Engineer: A binder for this site has to cover exposed hydrophobic side chains while satisfying the charged and polar groups around them, which would otherwise be content in water. The target is a ribosomal-protein-alanine acetyltransferase from Bacteroidota.

Its sequence is: MLLIKTDRIIVQRAVLSDAPFIFELLNSPTWLEFIGDRGISNLKKAERYIQESLIDSLDKNGYGLLKVCLKLNETPIGLCGFLKRDYLESVDIGYAILPAFEGKGYAHEAAQAVIDYGQKELGLSPILAITSQKNKKSQNLLSKIGLNKKGLIKIDGDIKEALLYST

The starting design, a minibinder of 81 residues, is: SKEEYDEAFDKFFKALIAYSKKPGDHPFYHNLMRELYILYKKAGDDKKAREELLEILDELEKIPDLKEIVEELKKAVKKLQ

The two are predicted to dock like this:
Amino acid sequence: MLLIKTDRIIVQRAVLSDAPFIFELLNSPTWLEFIGDRGISNLKKAERYIQESLIDSLDKNGYGLLKVCLKLNETPIGLCGFLKRDYLESVDIGYAILPAFEGKGYAHEAAQAVIDYGQKELGLSPILAITSQKNKKSQNLLSKIGLNKKGLIKIDGDIKEALLYST
Amino acid sequence: SKEEYDEAFDKFFKALIAYSKKPGDHPFYHNLMRELYILYKKAGDDKKAREELLEILDELEKIPDLKEIVEELKKAVKKLQ
């Protein structure tokens, strides 16, 4: 069973009963602004997202977005993990934290642990990331976990640009 | 019908989120939301789960802001047979 532990958090597989949490996270202001609307308008769609985008993806690839929880009480606070996008040459790391838990270093702690796991246990190299030019918090986090800015790339069928980072 | 039950639960869930949004209470509120979701999924096929769901709804009905939407959900739950 996949389980990544740090001082304050546990990173683990999402389950279908996380649908309420996923509904909240994917409709949060930061998610909508920087990641994009996934159309999760009800609990059935949230459950389908968990099955198709989190569970099936992880089972197929051996990596995917994982649920970030507080270690003390197992409260889910976000997602963090690896994605493989068609337009990138390698996996990229992504993360999102519920607004109530931002600014406490949880995203950095989760992302660092996930990168370490990906390199050591999964042999992933290089590890990429993409983020908005407007998202300074993400840019700072990516630098802190050891990724280097590589420049701009076009995403979403050339509709917009994003910053590319790499190990 | 199953559609009516699902719609009633979605409306209730959104109302409960709006009512329960307190930064310091997120662990407790998350546990309640997860339990309610599990029971909601089981209530059609499991009499014990249906009874447990109704018991929780009876307590939530005491909250004025939730009373009307909880009453509608209870009606839909009782039609599951």

How do the two meet?

Analyst: The structures and binding effects here are all model predictions, not experimental findings. The binder's first helix lies against target P20, F23 and the stretch from S41 to K44. Its second helix reaches from target F101 and P76 across to S17 and E47. Each mutant is compared with the baseline, meaning the best design so far.

Engineer: Is predicted binding worse or better with H26S in the binder?

Analyst: Far worse. Binder H26, in the second helix, rests against target F101, and with serine the binder has no reliable placement. Serine is probably too small to replace that contact between rings.

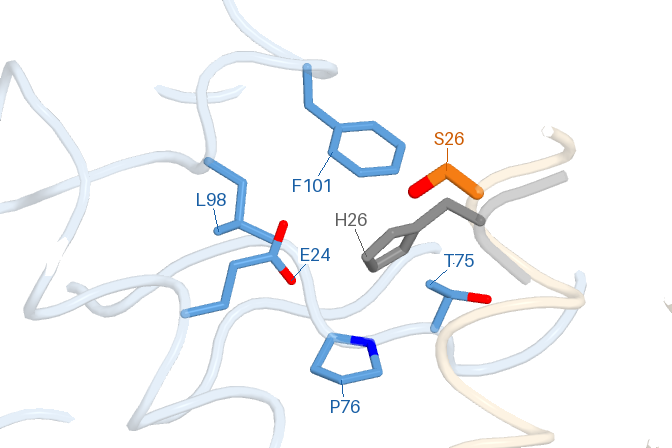
Binder H26S near target P76, L98 and F101, with the old side chain gray, the new one orange and target residues blue. Dashes in these pictures mark polar contacts in a single prediction; the discussion ignores those that don't recur across predictions.

Engineer: What outcome would you anticipate from D10E?

Analyst: A decline in predicted binding. In the first helix, either acid touches target N42 and hydrogen bonds to the backbone of target L43. Binder H30 gains contacts with target E24 and L98, while binder D6 stops packing against target K44. These mixed changes don't clearly explain the decline.

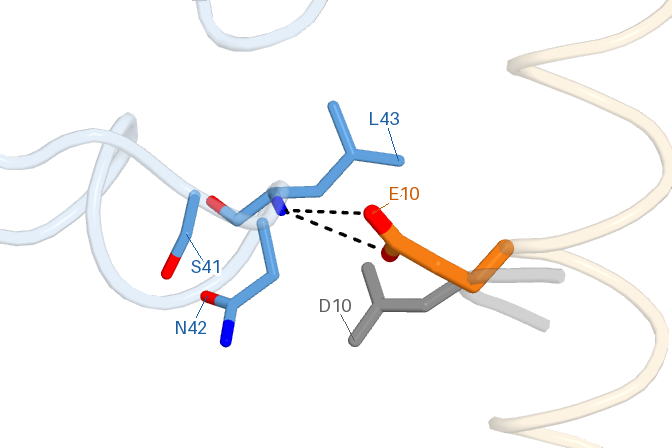
Binder D10E beside target S41, N42 and L43.

Engineer: Does the F13Y mutant lose predicted affinity?

Analyst: Yes, a great deal. Binder F13, in the first helix, sits against target P20, F23 and L43. Tyrosine keeps those neighbors and adds a hydrogen bond to the P20 backbone. That bond may not repay the cost of fitting a hydroxyl into a hydrophobic patch.

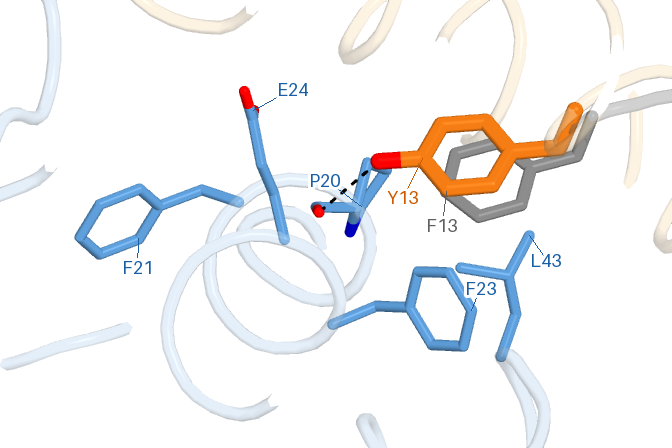
Binder F13Y among target P20, F23 and L43.

Engineer: Describe the change in predicted affinity from D6Q/P27L/Y29K.

Analyst: It falls sharply. In the baseline, binder D6 forms a salt bridge with target K44, binder P27 grazes target N73 and T75, and binder Y29 hydrogen bonds to target E24. The mutant has no dependable docked structure, and no single replacement can be blamed.

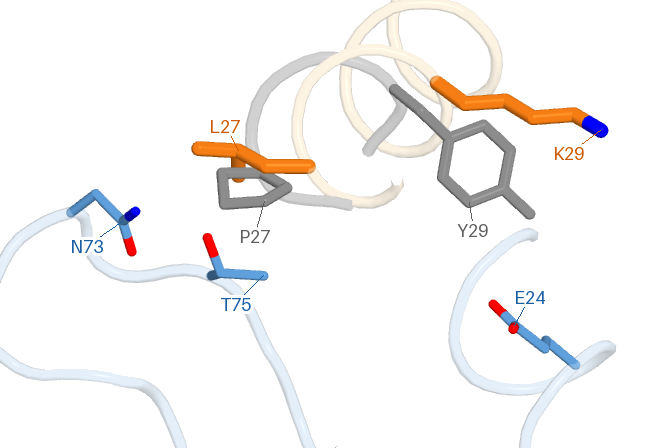
Binder P27L and Y29K with target E24, N73 and T75.

Engineer: Is modelled binding worse or better with D6N?

Analyst: Worse. Asparagine has nearly the shape of aspartate but no charge, and this first-helix position loses both its salt bridge and its packing with target K44. Binder K2 also no longer sits near that like charge, but the relief apparently doesn't compensate.

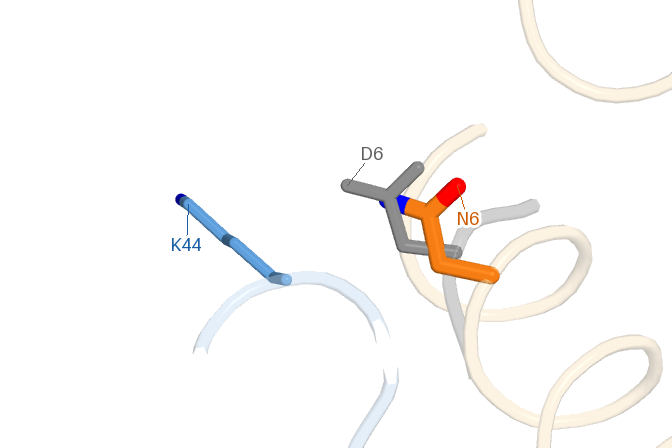
Binder D6N with target K44.

Engineer: What would you expect from D6N/K14L/Y29T?

Analyst: A large decline in predicted binding. Binder positions 6 and 29 let go of target K44 and E24. Leucine at 14 still touches target F23 but lacks lysine's hydrogen bond to the target S41 backbone. Binder D10 also loses target N42 and L43. The combined losses seem to outweigh binder H30's new contacts with target E24 and L98.

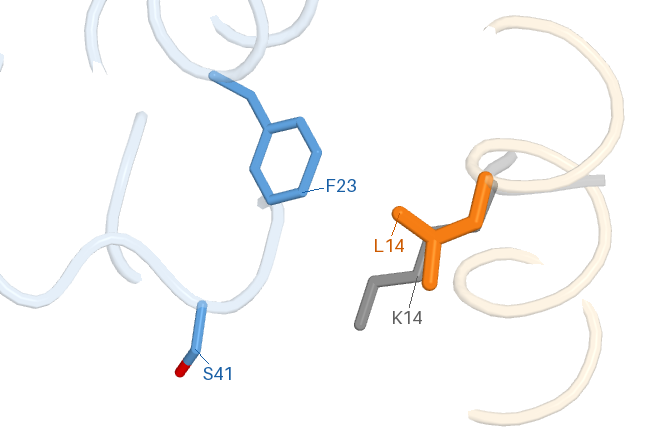
Binder K14L beside target F23 and S41.

Engineer: Does F13L/H26S/R34I lose affinity in the predictions?

Analyst: Yes, heavily. The original residues meet the target at the hydrophobic patch around P20, at F101 and at S17, respectively, and the mutant cannot be placed with confidence. H26S is damaging alone, so this says little about the other replacements.

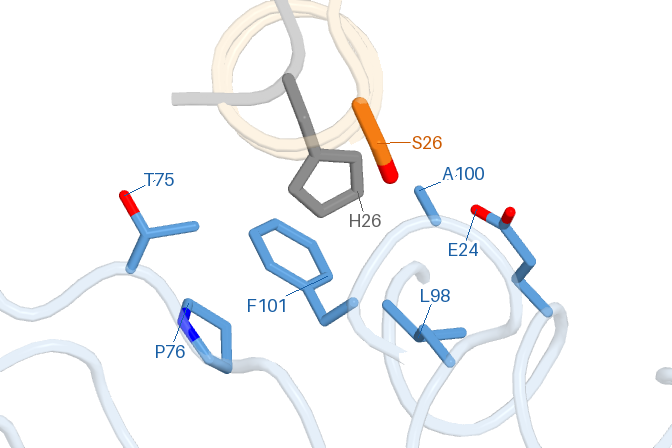
Binder H26S near target L98, A100 and F101.

Engineer: How does predicted affinity change with D10A?

Analyst: It drops steeply, and no convincing complex emerges. Alanine removes the carboxylate from the binder residue that touches target N42 and hydrogen bonds to the L43 backbone. This suggests that aspartate helps fix the first helix in position.

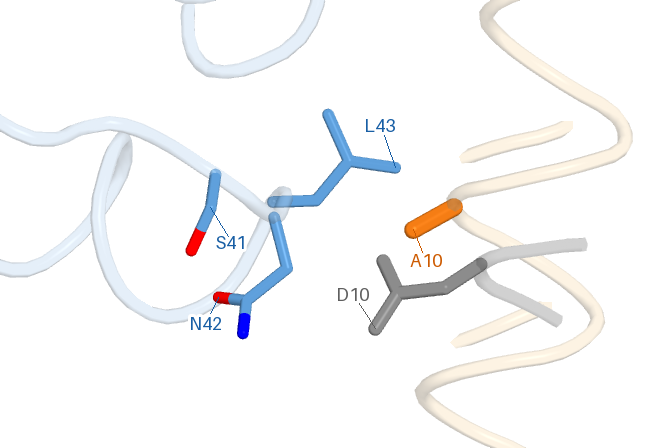
Binder D10A with target S41, N42 and L43.

Engineer: Is computed binding worse or better with K2Y/D6W/Y37E?

Analyst: Far worse, with the binding geometry left uncertain. Binder K2 and D6 both lie near target K44. Binder Y37, in the second helix, covers target S17, A19, P20 and L43 and hydrogen bonds to target E47. Glutamate would sacrifice the ring and bring two acids together, though its effect isn't isolated here.

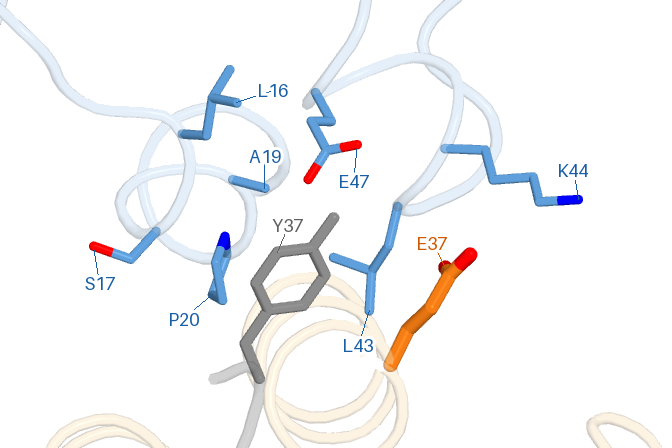
Binder Y37E, laid onto the earlier design's pose, near target S17, P20, L43 and E47.

Engineer: What outcome would you anticipate from F13I?

Analyst: A large improvement in predicted binding, and this becomes the baseline. Where phenylalanine touches target P20, F23 and L43, isoleucine keeps only L43. However, binder I17 now packs against target E24 and binder H30 hydrogen bonds to it, while binder D6 loses its packing against target K44. The smaller, beta-branched side chain may let the neighboring residues settle better against the target.

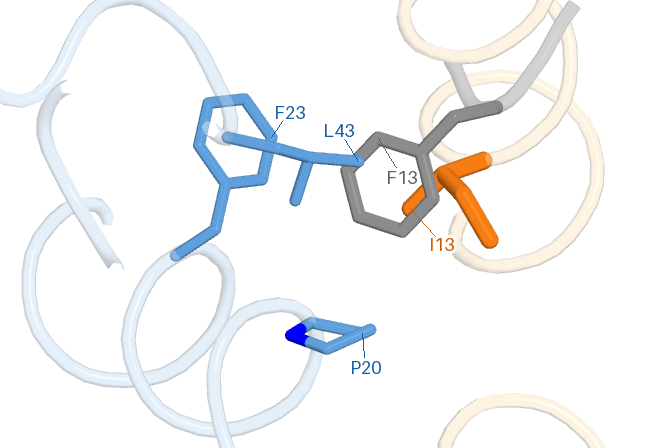
Binder F13I among target P20, F23 and L43.

Engineer: On that baseline, does K14R lose affinity?

Analyst: No, predicted affinity is about the same. Arginine keeps the contact with target F23 and adds a hydrogen bond to the target S41 backbone, which lysine lacks in this baseline. The bond brings no evident advantage, so binder K14 stays.

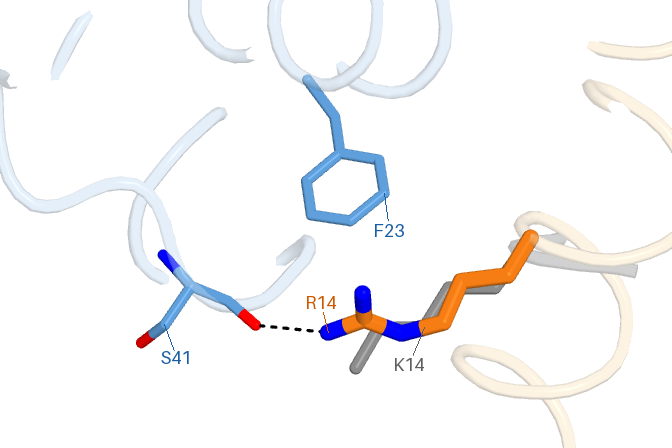
Binder K14R beside target F23 and S41.

Engineer: Describe the predicted effect of D10S/I13L/Y37R.

Analyst: Affinity is expected to fall a long way. All three baseline residues contact target L43, and the mutant finds no trustworthy arrangement. Disturbing that shared contact from several sides, along with binder Y37's bond to target E47, is a plausible cause.

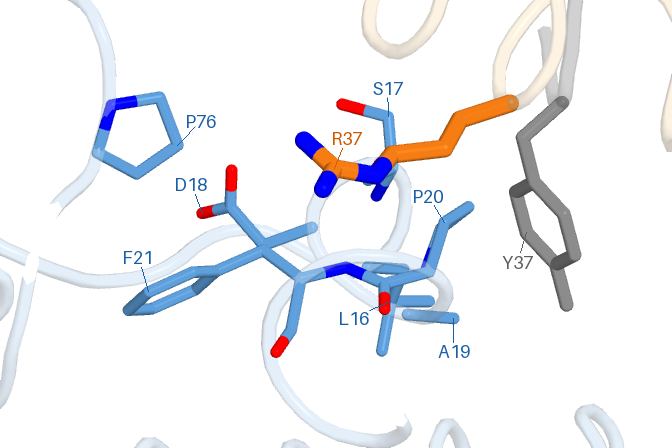
Binder Y37R, laid onto the earlier design's pose, near target S17, D18, A19 and P20.

Engineer: Is predicted binding worse or better with K14W?

Analyst: Neither; it is essentially unchanged. Tryptophan lies against target F23, as lysine does, and also reaches target N27. The position seems to accept quite different long or broad side chains, but the replacement isn't carried forward.

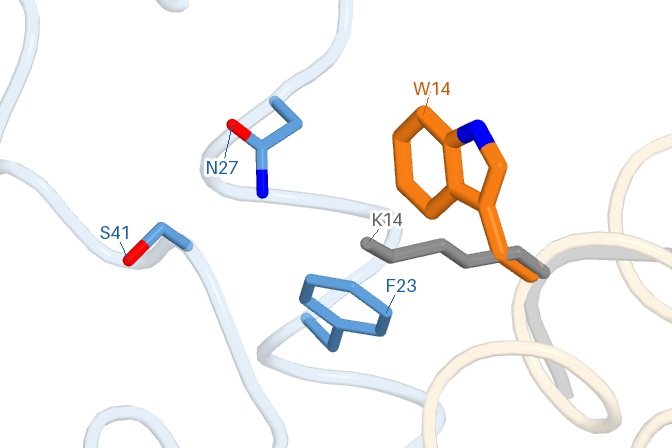
Binder K14W with target F23, N27 and S41.

Engineer: What would you expect from N31R?

Analyst: Essentially no change in modelled binding. Binder N31, in the second helix, only brushes the target loop from N73 to P76. Arginine makes firmer contact with target N73, perhaps too peripheral to matter, and the baseline stays.

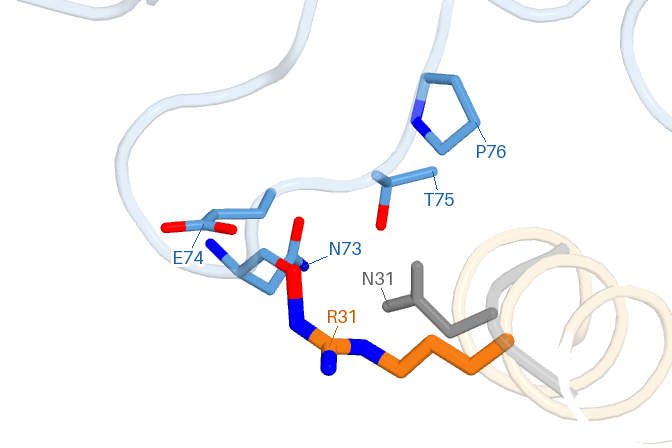
Binder N31R beside target N73, E74, T75 and P76.

Engineer: Does the S20K/N31K/V70A mutant lose affinity?

Analyst: No, it gains predicted affinity, and all three replacements join the baseline. Binder S20, in a loop, has no lasting target contact, whereas lysine there forms a salt bridge with target E24. Neither binder K31 nor position 70, in the fourth helix, holds a steady contact.

The second helix adjusts too. Binder P27 shifts from target T75 to N73, binder H30 trades its bond to target E24 for packing against P76, and binder R34 gains a hydrogen bond to target S17. The salt bridge is an appealing explanation, but no mutant isolates it.

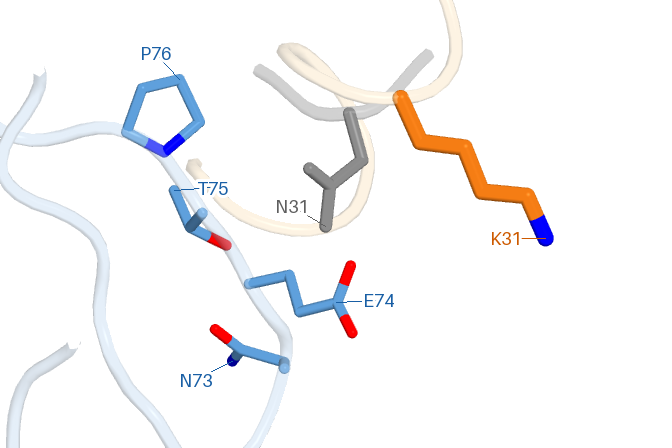
Binder N31K beside target N73, E74, T75 and P76.

Engineer: How does predicted affinity change with D10F/K20Q/Y37S?

Analyst: It falls greatly, and the binder's position is unresolved. Phenylalanine's side chain cannot hydrogen bond to the target L43 backbone, glutamine cannot form a salt bridge with target E24, and serine cannot span the surface under binder Y37. Any of these could contribute.

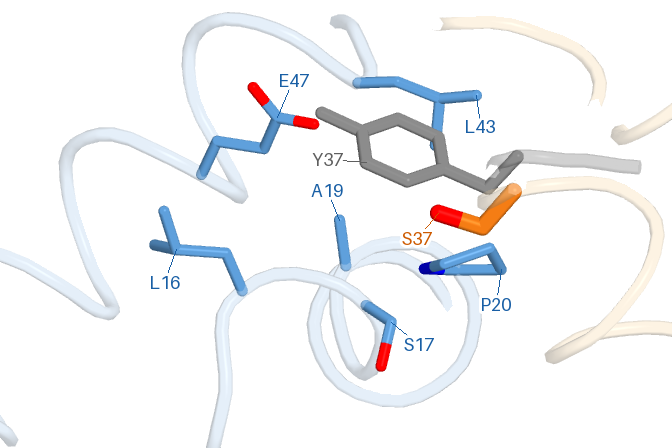
Binder Y37S near target S17, A19, P20, L43 and E47.

Engineer: Is computed binding worse or better with I13W/K20N/H30K?

Analyst: Far worse, without a reliable complex to inspect. Tryptophan may crowd the spot where binder I13 meets target L43. Asparagine removes the charge facing target E24, and lysine replaces a ring that nestles against target F21, T75 and P76. Their effects can't be separated.

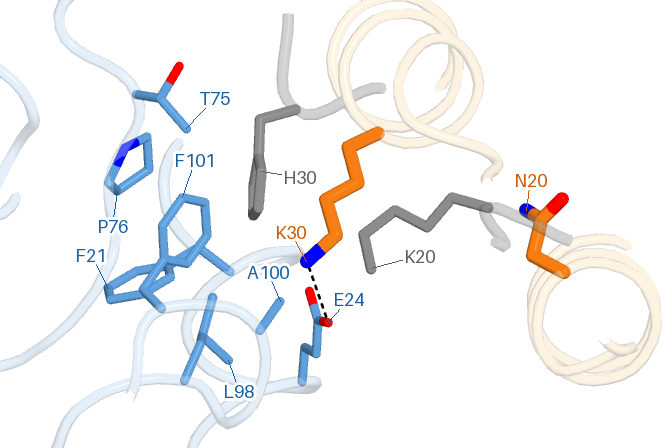
Binder H30K and K20N with target F21, E24, T75 and P76.

Engineer: What outcome would you anticipate from I17K?

Analyst: A large decline in predicted binding. Binder I17, in the first helix, presses against target F23 and E24, while lysine hardly reaches either. A nearby acid doesn't guarantee a salt bridge, and the position appears to need compact hydrophobic packing.

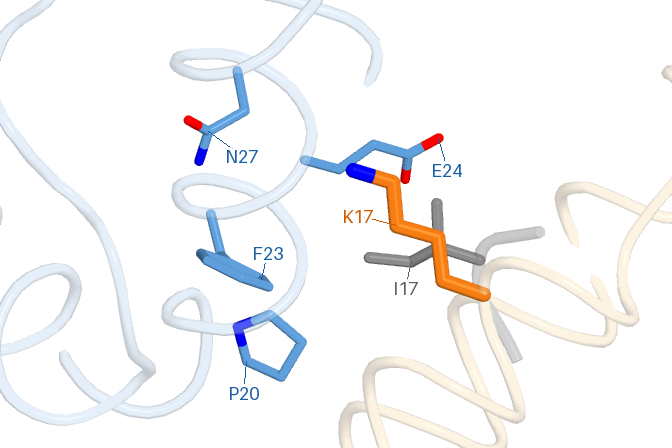
Binder I17K near target P20, F23, E24 and N27.

Engineer: Which design is best overall?

Analyst: The one carrying F13I/S20K/N31K/V70A. It is predicted to bind far better than the starting design, and its interface is modelled with confidence.

Its sequence is: SKEEYDEAFDKFIKALIAYKKKPGDHPFYHKLMRELYILYKKAGDDKKAREELLEILDELEKIPDLKEIAEELKKAVKKLQ

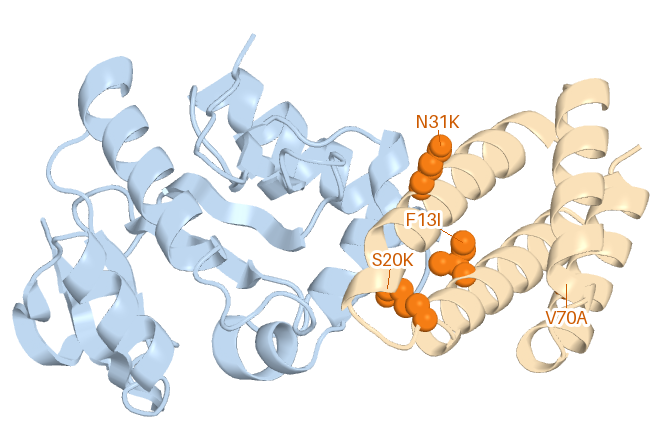
The whole final complex, with the target pale blue, the binder pale orange and side chains that differ from the start as orange spheres.

Engineer: So what does this target want from a binder?

Analyst: On the binder's first helix, the predictions favor aspartate at 10, bonded to the target L43 backbone, over either glutamate or alanine. They favor isoleucine over aromatic rings at 13, against target L43, and isoleucine over lysine at 17, against target F23 and E24. Binder position 14 is more permissive, taking lysine, arginine or tryptophan. In the starting design, an acid at 6 also does better than its amide opposite target K44.

On the second helix, they favor histidine over serine at 26, against target F101. The best design also has binder H30 against target F21, T75 and P76, and binder Y37 covering target P20 and L43 while bonding to E47, although those two positions are only varied alongside others. Binder K20 and K41 pair with the target acids E24 and E47, with neither contribution isolated.

The predictions argue against putting a hydroxyl or a charge into the hydrophobic contacts at binder positions 13 and 17, or trimming the side chains at 10 and 26. They favor compact nonpolar side chains over the target's hydrophobic patch, flanked by polar groups of suitable length and charge.